# A nanobody against a polymer-forming cytoskeletal protein

Our target is a polymer-forming cytoskeletal protein from Actinomycetes, or possibly one domain of it: MRTENGKIENRTTLTEYLQLHGMWVGDCTVTHGAHLQLHGTITGDLTVGKGSTATVHGMVSGHLTAIGRVEVAGMVVGRATGGGLTVARGAHVGR

Our starting nanobody is: QVQLVESGGGLVQPGGSLRLSCVASGFTFSNTLDNWFRQAPGKEREFVAGVFSFIGYTYYADSVKGRFTVSRDDAKNTVYLQMNSLKPEDTGVYYCKRLSLTTGESLWGQGTQVTVSS

Modelled complex:
Amino acid sequence: MRTENGKIENRTTLTEYLQLHGMWVGDCTVTHGAHLQLHGTITGDLTVGKGSTATVHGMVSGHLTAIGRVEVAGMVVGRATGGGLTVARGAHVGR
Amino acid sequence: QVQLVESGGGLVQPGGSLRLSCVASGFTFSNTLDNWFRQAPGKEREFVAGVFSFIGYTYYADSVKGRFTVSRDDAKNTVYLQMNSLKPEDTGVYYCKRLSLTTGESLWGQGTQVTVSS
Repeated sequence: MRTENGKIENRTTLTEYLQLHGMWVGDCTVTHGAHLQLHGTITGDLTVGKGSTATVHGMVSGHLTAIGRVEVAGMVVGRATGGGLTVARGAHVGR
Repeated sequence: QVQLVESGGGLVQPGGSLRLSCVASGFTFSNTLDNWFRQAPGKEREFVAGVFSFIGYTYYADSVKGRFTVSRDDAKNTVYLQMNSLKPEDTGVYYCKRLSLTTGESLWGQGTQVTVSS
């Protein structure tokens, strides 16, 4: 599993396992069976495609679309939608 | 130079309490996301709790909800983890992490040992 403590810029897709403690600048699409463990922040939207997964224990500043399985325990400032979505008790999800 | 130093760990009986501290030194971090993580022997490091500095929003792993509380004292540049109703499965090294929302870089402390056993 790759761990990143810094800033990721100029990427829009994630196709590998990533544990992110830093910042993903812009929109992030998790695809190709990849997994995102988000402990840091995404400044744009997060989309998790079919067959891919994520945990949101940090913040998504935009919207979350969970086609694949996503557990939210942190914060999504925008809306969170999709059949793969699980929102933990106490998590913050906007309208 | 920025450092995070954890303290407050120790040996405690099941059902007991501990309060961990994470003191940051160096330049001020007015816009941060602070996390607590823990690592048991032979296991991967796992998320415990988080707090955003500017809004004070806190959030927790399911395994610790209702038992642990994360808080900040901005004047002391310190993040706390109050651990109540401790269980043997809470045993591990506890780490704090600070993400600067300005720079996008994160920094880890060196950890403090928590052991919960009879």

The site is a run of glycine-rich target loops. The binder's CDR3 meets target N5, H21 and T41, its framework covers H39 and H57, and its CDR2 reaches M59, M75 and H92. Numbering is sequential along each chain, and every mutation is in the binder. Computation, rather than experiment, supplies the structures and tells us whether each change strengthens binding, weakens it or leaves it alone.

## Trial 1: Y57V+S106Y

We begin with Y57, which lies against target G74, M75 and H92 and hydrogen-bonds to backbone there. S106 bonds to target N5 and touches H21.

Predicted binding is weaker, so the starting design remains our baseline. The variant cannot be placed reliably. Valine may be too short, or tyrosine too bulky.

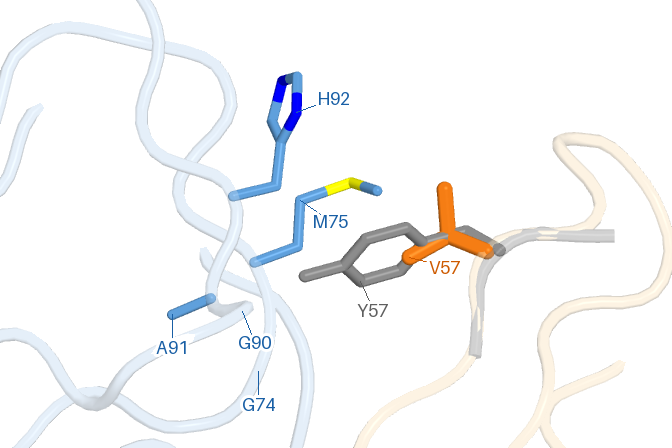
Y57V overlaid on the baseline pose near target G74, M75 and H92, with the old side chain gray, the new orange and the target blue. Only one of the repeated predictions is pictured each time, with dashes for its possible hydrogen bonds; the text counts only contacts that most of the models share.

## Trial 2: L33Y+G104L

L33, in CDR1, only grazes target H39, G40 and G58. G104, in CDR3, brushes the loops bearing target K7 and M23.

The pair is inferior by the score, with no dependable arrangement. Light contact may not mean there is room for something larger.

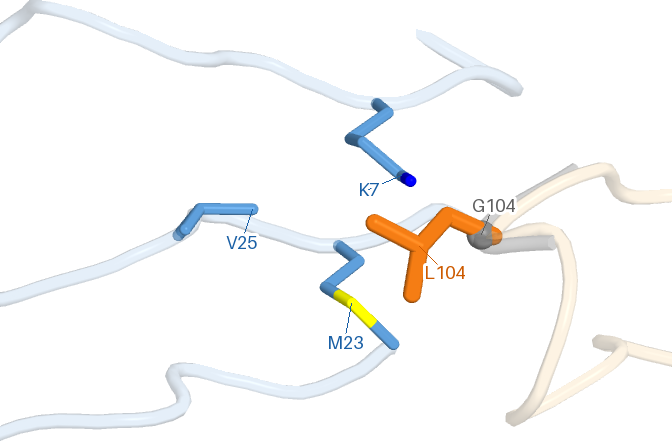
G104L overlaid on the baseline pose, beside target K7, M23 and V25.

## Trial 3: I55Y+Y57F

I55 rests on target M75. Y57 combines packing with hydrogen bonds to the backbone of target G74, G90 and H92.

Predicted binding is stronger, and both mutations enter the baseline. F57 loses those bonds but covers target G74, M75, A91 and H92, while Y55 finds no lasting partner. The hydroxyl at 57 seems dispensable, though we cannot credit either mutation alone.

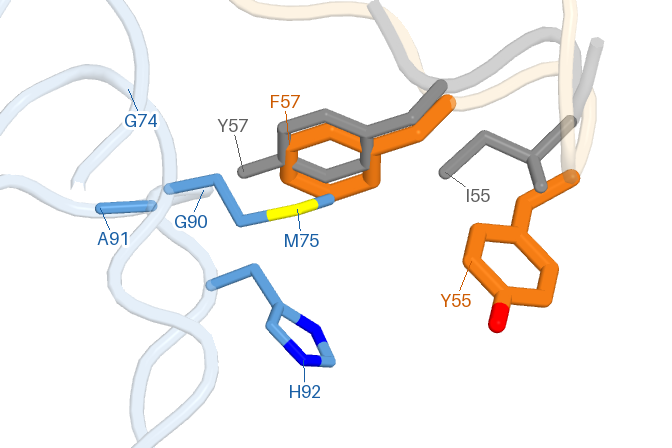
I55Y+Y57F, with target G74, M75, A91 and H92.

## Trial 4: G104L

Now G104 changes alone. It makes only glancing contact with target N5, G6, K7, G22 and M23.

The result is far inferior by the score, and no convincing complex emerges. Perhaps the loop needs glycine's small size or its backbone freedom.

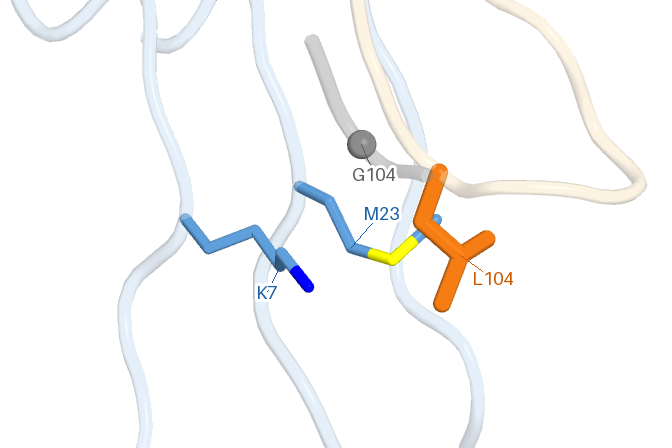
G104L beside target K7 and M23.

## Trial 5: K97N

K97, in CDR3, leans on target H21 and hydrogen-bonds to the backbone of H21 and H39.

With asparagine, predicted binding is much weaker and the binder's placement uncertain. Lysine's long arm suits reaching backbone carbonyls, and asparagine probably falls short.

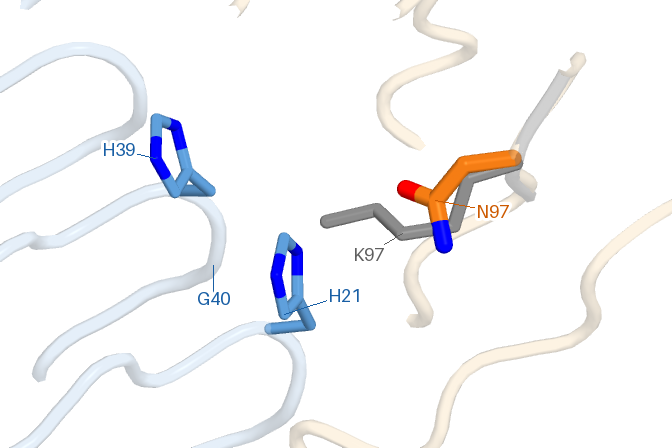
K97N superimposed on the baseline pose, with target H21, H39 and G40.

## Trial 6: N35R+G104S

N35 skims target H39 and H57, while G104 sits lightly by target K7 and M23.

This variant is far inferior by the score and has no trustworthy pose. Arginine may crowd the interface, or even serine may be too much at 104.

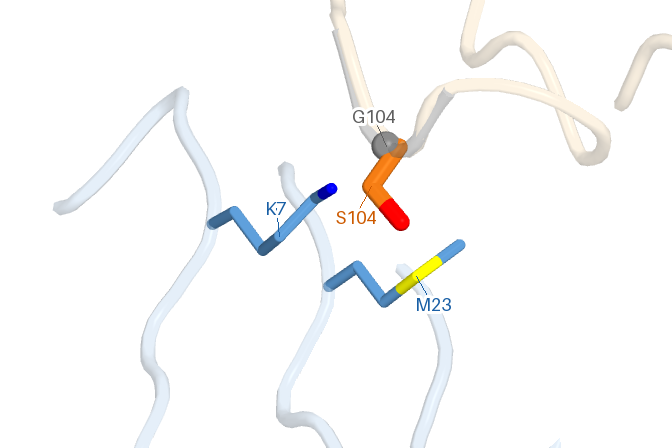
G104S overlaid on the baseline pose near target K7 and M23.

## Trial 7: S106D

In this baseline, S106 hydrogen-bonds to the backbone of target N5.

Aspartate makes predicted binding much weaker, leaving no reliable contacts to inspect. Its carboxylate cannot donate a hydrogen bond as serine's hydroxyl can, and nearby target E4 might repel it.

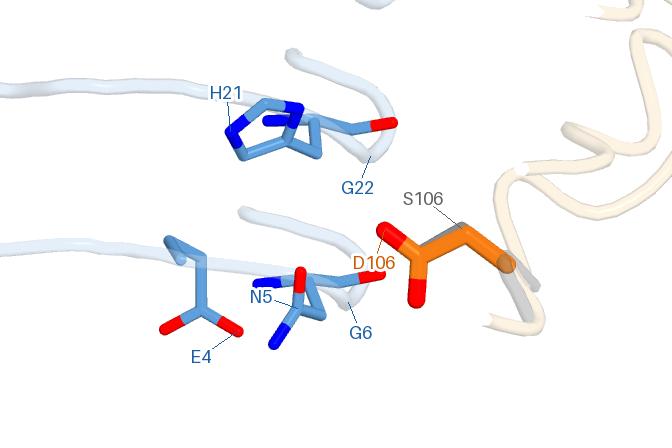
S106D laid onto the baseline pose, among target E4, N5 and H21.

## Trial 8: F52I

F52, in CDR2, sits against target M59 and M75.

Predicted binding is much stronger, and I52 joins the baseline. It keeps both methionine contacts. Meanwhile, Y55 now reaches target M59 and V77, L33 settles on target G58, and binder D62 is no longer near the like-charged target E71. A smaller hydrophobic side chain plausibly lets its neighbors seat better.

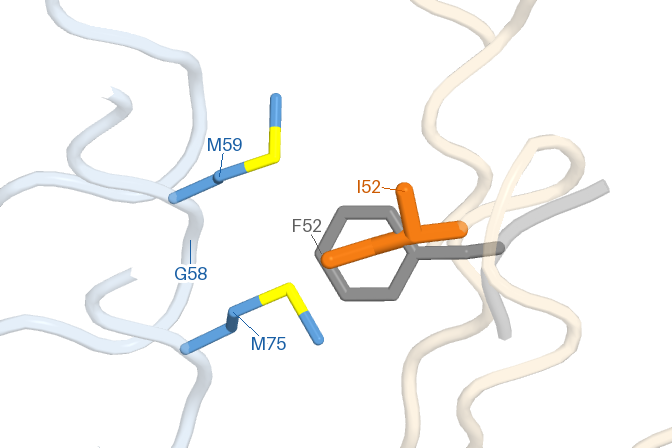
F52I with target G58, M59 and M75.

## Trial 9: F57Y+L99V

F57 covers target G74, M75, A91 and H92. L99 lies across target G22, G40 and T41.

By the score, the pair is far inferior, and its docking is unresolved. Tyrosine at 57 was compatible with the starting interface, so suspicion falls on valine's shorter reach, but neither change is isolated.

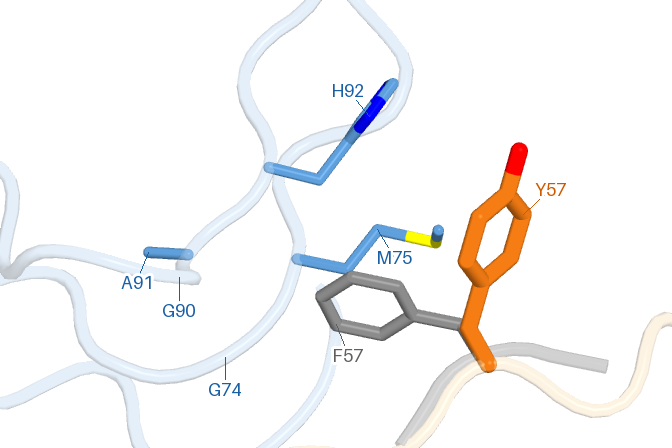
F57Y overlaid on the baseline pose, with target G74, M75, A91 and H92.

## Trial 10: L33Q+Y55F

L33 touches target G58, and Y55 spans target M59, M75 and V77.

Predicted binding is weaker. F55 keeps the same partners, and Q33 gains hydrogen bonds to target H39, G40 and T41. However, L99 loses target T41, and binder D62 again approaches target E71. The new bonds may not repay the cost of burying a polar group.

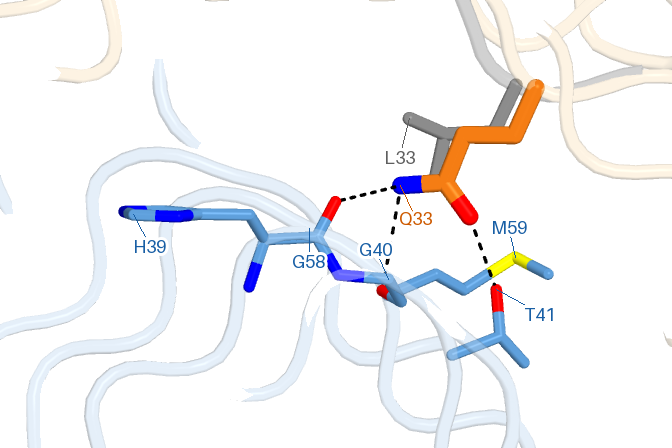
L33Q among target H39, G40, T41 and G58.

## Trial 11: L99P+L101V

These CDR3 leucines share target T41. L99 also covers target G22 and G40, and L101 reaches target M59.

Here predicted binding is much weaker, with no clear bound arrangement. Proline may distort the loop, and both replacements offer less hydrophobic reach.

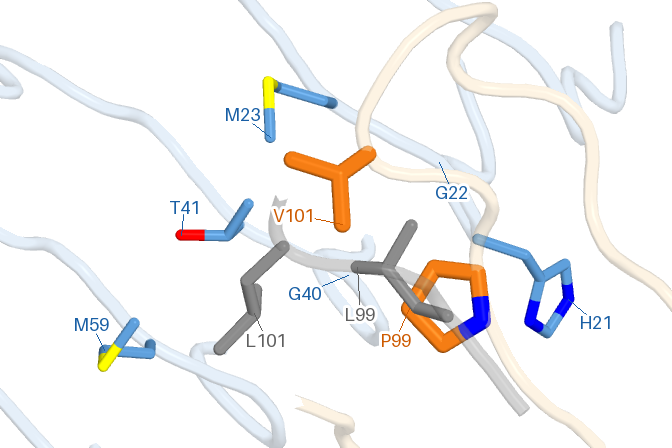
L99P+L101V superimposed on the baseline pose, near target G22, G40, T41 and M59.

## Trial 12: F54I+L101F

F54 has no persistent target contact. L101 rests on target T41 and M59.

The pair is superior by the score and becomes the baseline. F101 keeps those partners and adds target M23, while I54 stays unengaged. Nearby, E105 meets target G6, and CDR3's hydrogen bonds rearrange. The ring's wider coverage is a likely explanation, although I54 could contribute indirectly.

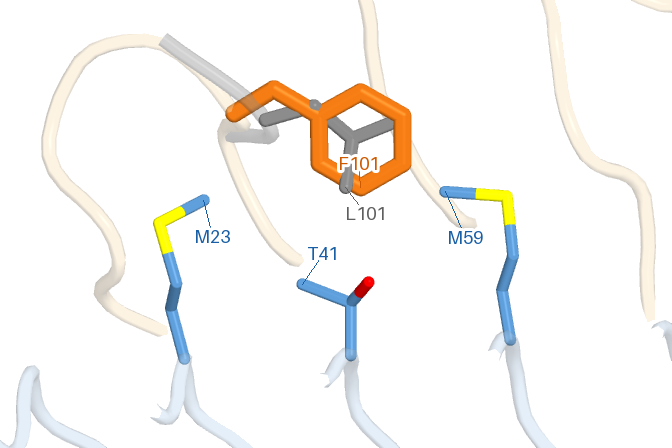
L101F with target M23, T41 and M59.

## Trial 13: I52Y+Y55G

I52 and Y55 both contact target M59 and M75, with Y55 extending to target V77.

Predicted binding comes out much weaker. Y52 retains only target M59, G55 holds nothing steadily, and L33 leaves target G58. Bulk at 52 and a missing ring at 55 could each disrupt this hydrophobic cluster.

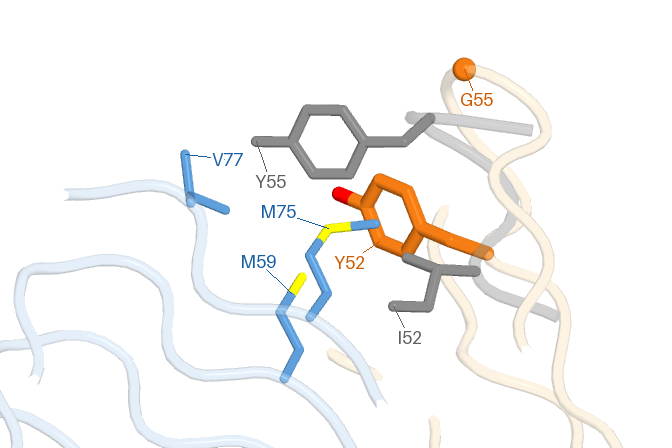
I52Y+Y55G beside target M59, M75 and V77.

## Trial 14: L33F+F57T

L33 meets target G58, while F57 spreads over target G74, M75, A91 and H92.

The variant is far inferior by the score and cannot be positioned with confidence. Threonine, like valine earlier, probably cannot replace a ring at 57, and F33 may add crowding.

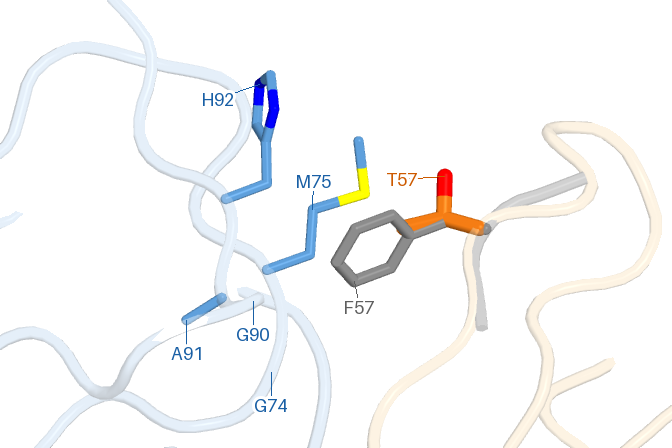
F57T laid onto the baseline pose, near target G74, M75, A91 and H92.

## Trial 15: L99G+G104E

L99 covers target G22, G40 and T41. By now, G104 makes backbone-to-backbone hydrogen bonds with target K7 and M23.

Predicted binding is much weaker, and the geometry is uncertain. Removing leucine presumably leaves a gap, while glutamate could obstruct the close approach of the backbones.

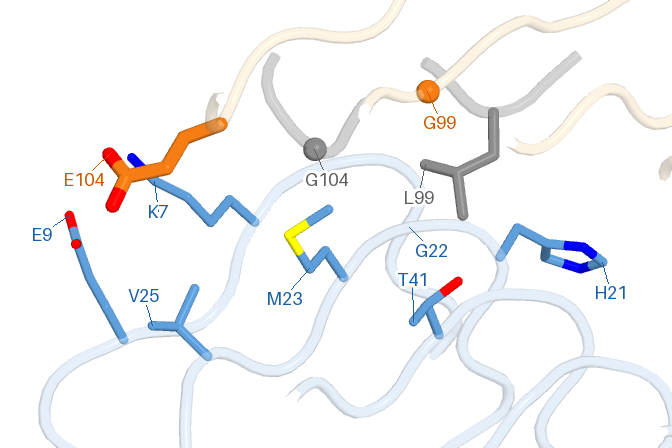
L99G+G104E overlaid on the baseline pose, with target K7, G22, M23 and T41.

## Trial 16: Y59H+S106G

Y59 bonds to the backbone of target H57 and lies against H57 and G74. S106 touches and hydrogen-bonds to target N5 and H21.

This combination is far inferior by the score. Binder H59 preserves tyrosine's contacts, but G106 disengages, F101 loses target M23, and K97's bonds shift. That suggests a loosened CDR3, without clearing the histidine.

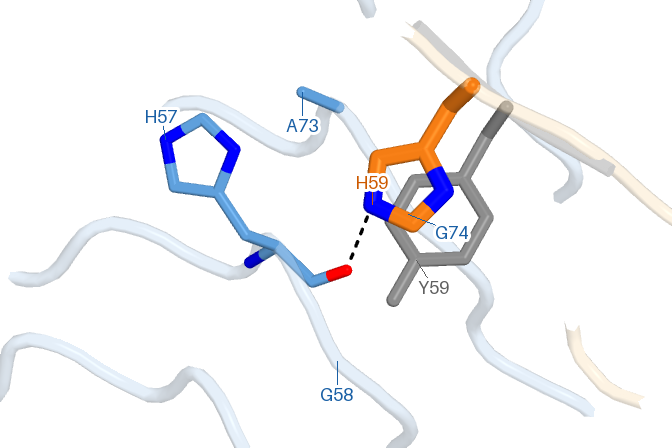
Y59H with target H57, G58, A73 and G74.

## Trial 17: Y55H+S106T

Y55 rests on target M59, M75 and V77, and S106 holds target N5 and H21.

Predicted binding is weaker. Binder H55 keeps only target M75. T106 still bonds to target N5 and H21, but G104 loses its backbone bonds to target K7 and M23. Histidine may be too small and polar for its patch, and threonine's methyl may displace the loop.

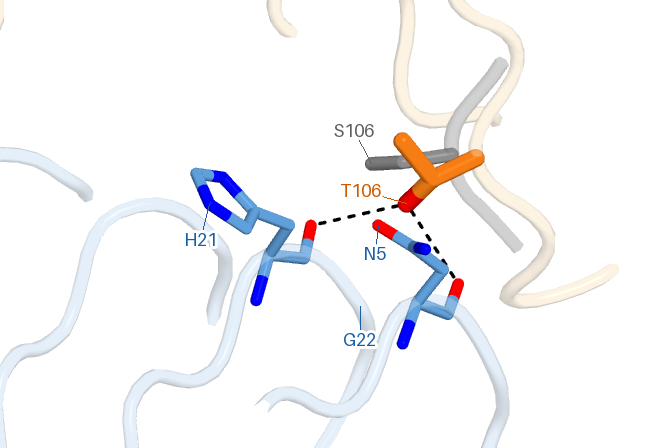
S106T beside target N5, H21 and G22.

## What this target wants

The best design carries F52I+F54I+Y55 and F57 in CDR2, the latter pair from I55Y+Y57F, together with L101F in CDR3. Its predicted binding is much stronger than at the start, and its interface is modelled with confidence.

Its sequence is: QVQLVESGGGLVQPGGSLRLSCVASGFTFSNTLDNWFRQAPGKEREFVAGVISIYGFTYYADSVKGRFTVSRDDAKNTVYLQMNSLKPEDTGVYYCKRLSFTTGESLWGQGTQVTVSS

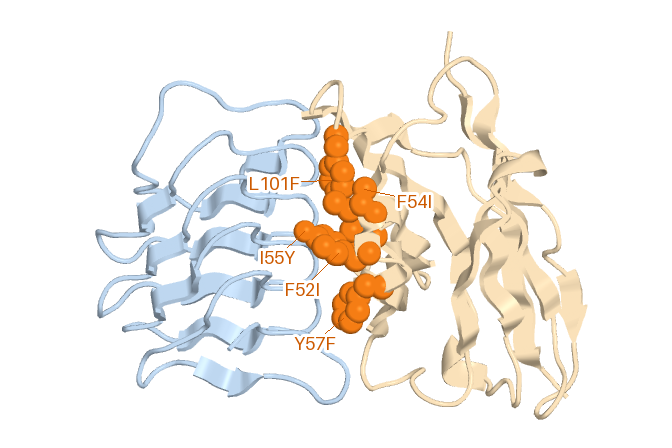
The final complex, with the target pale blue, the binder pale orange and side chains that differ from the start as orange spheres.

The predictions favor fitted hydrophobic coverage of the target's methionines. In the binder, that means a compact isoleucine at 52, the only gain traced to a single mutation, with aromatic rings at 55, 57 and 101. Leucines at 33 and 99 lie over target glycines. Binder F37, F47, Y59 and W108 cover target histidines, though their individual importance is untested.

They also favor hydrogen bonds to the target's loop backbones, through a long lysine at 97, glycine at 104 and a small serine at 106.

They argue against shortening 97, adding bulk at 104 or putting a negative charge at 106. Less directly, from paired mutations, they discourage trimming 99 or removing the rings at 55 and 57. On this surface, close fit appears to matter more than simply adding hydrogen bonds.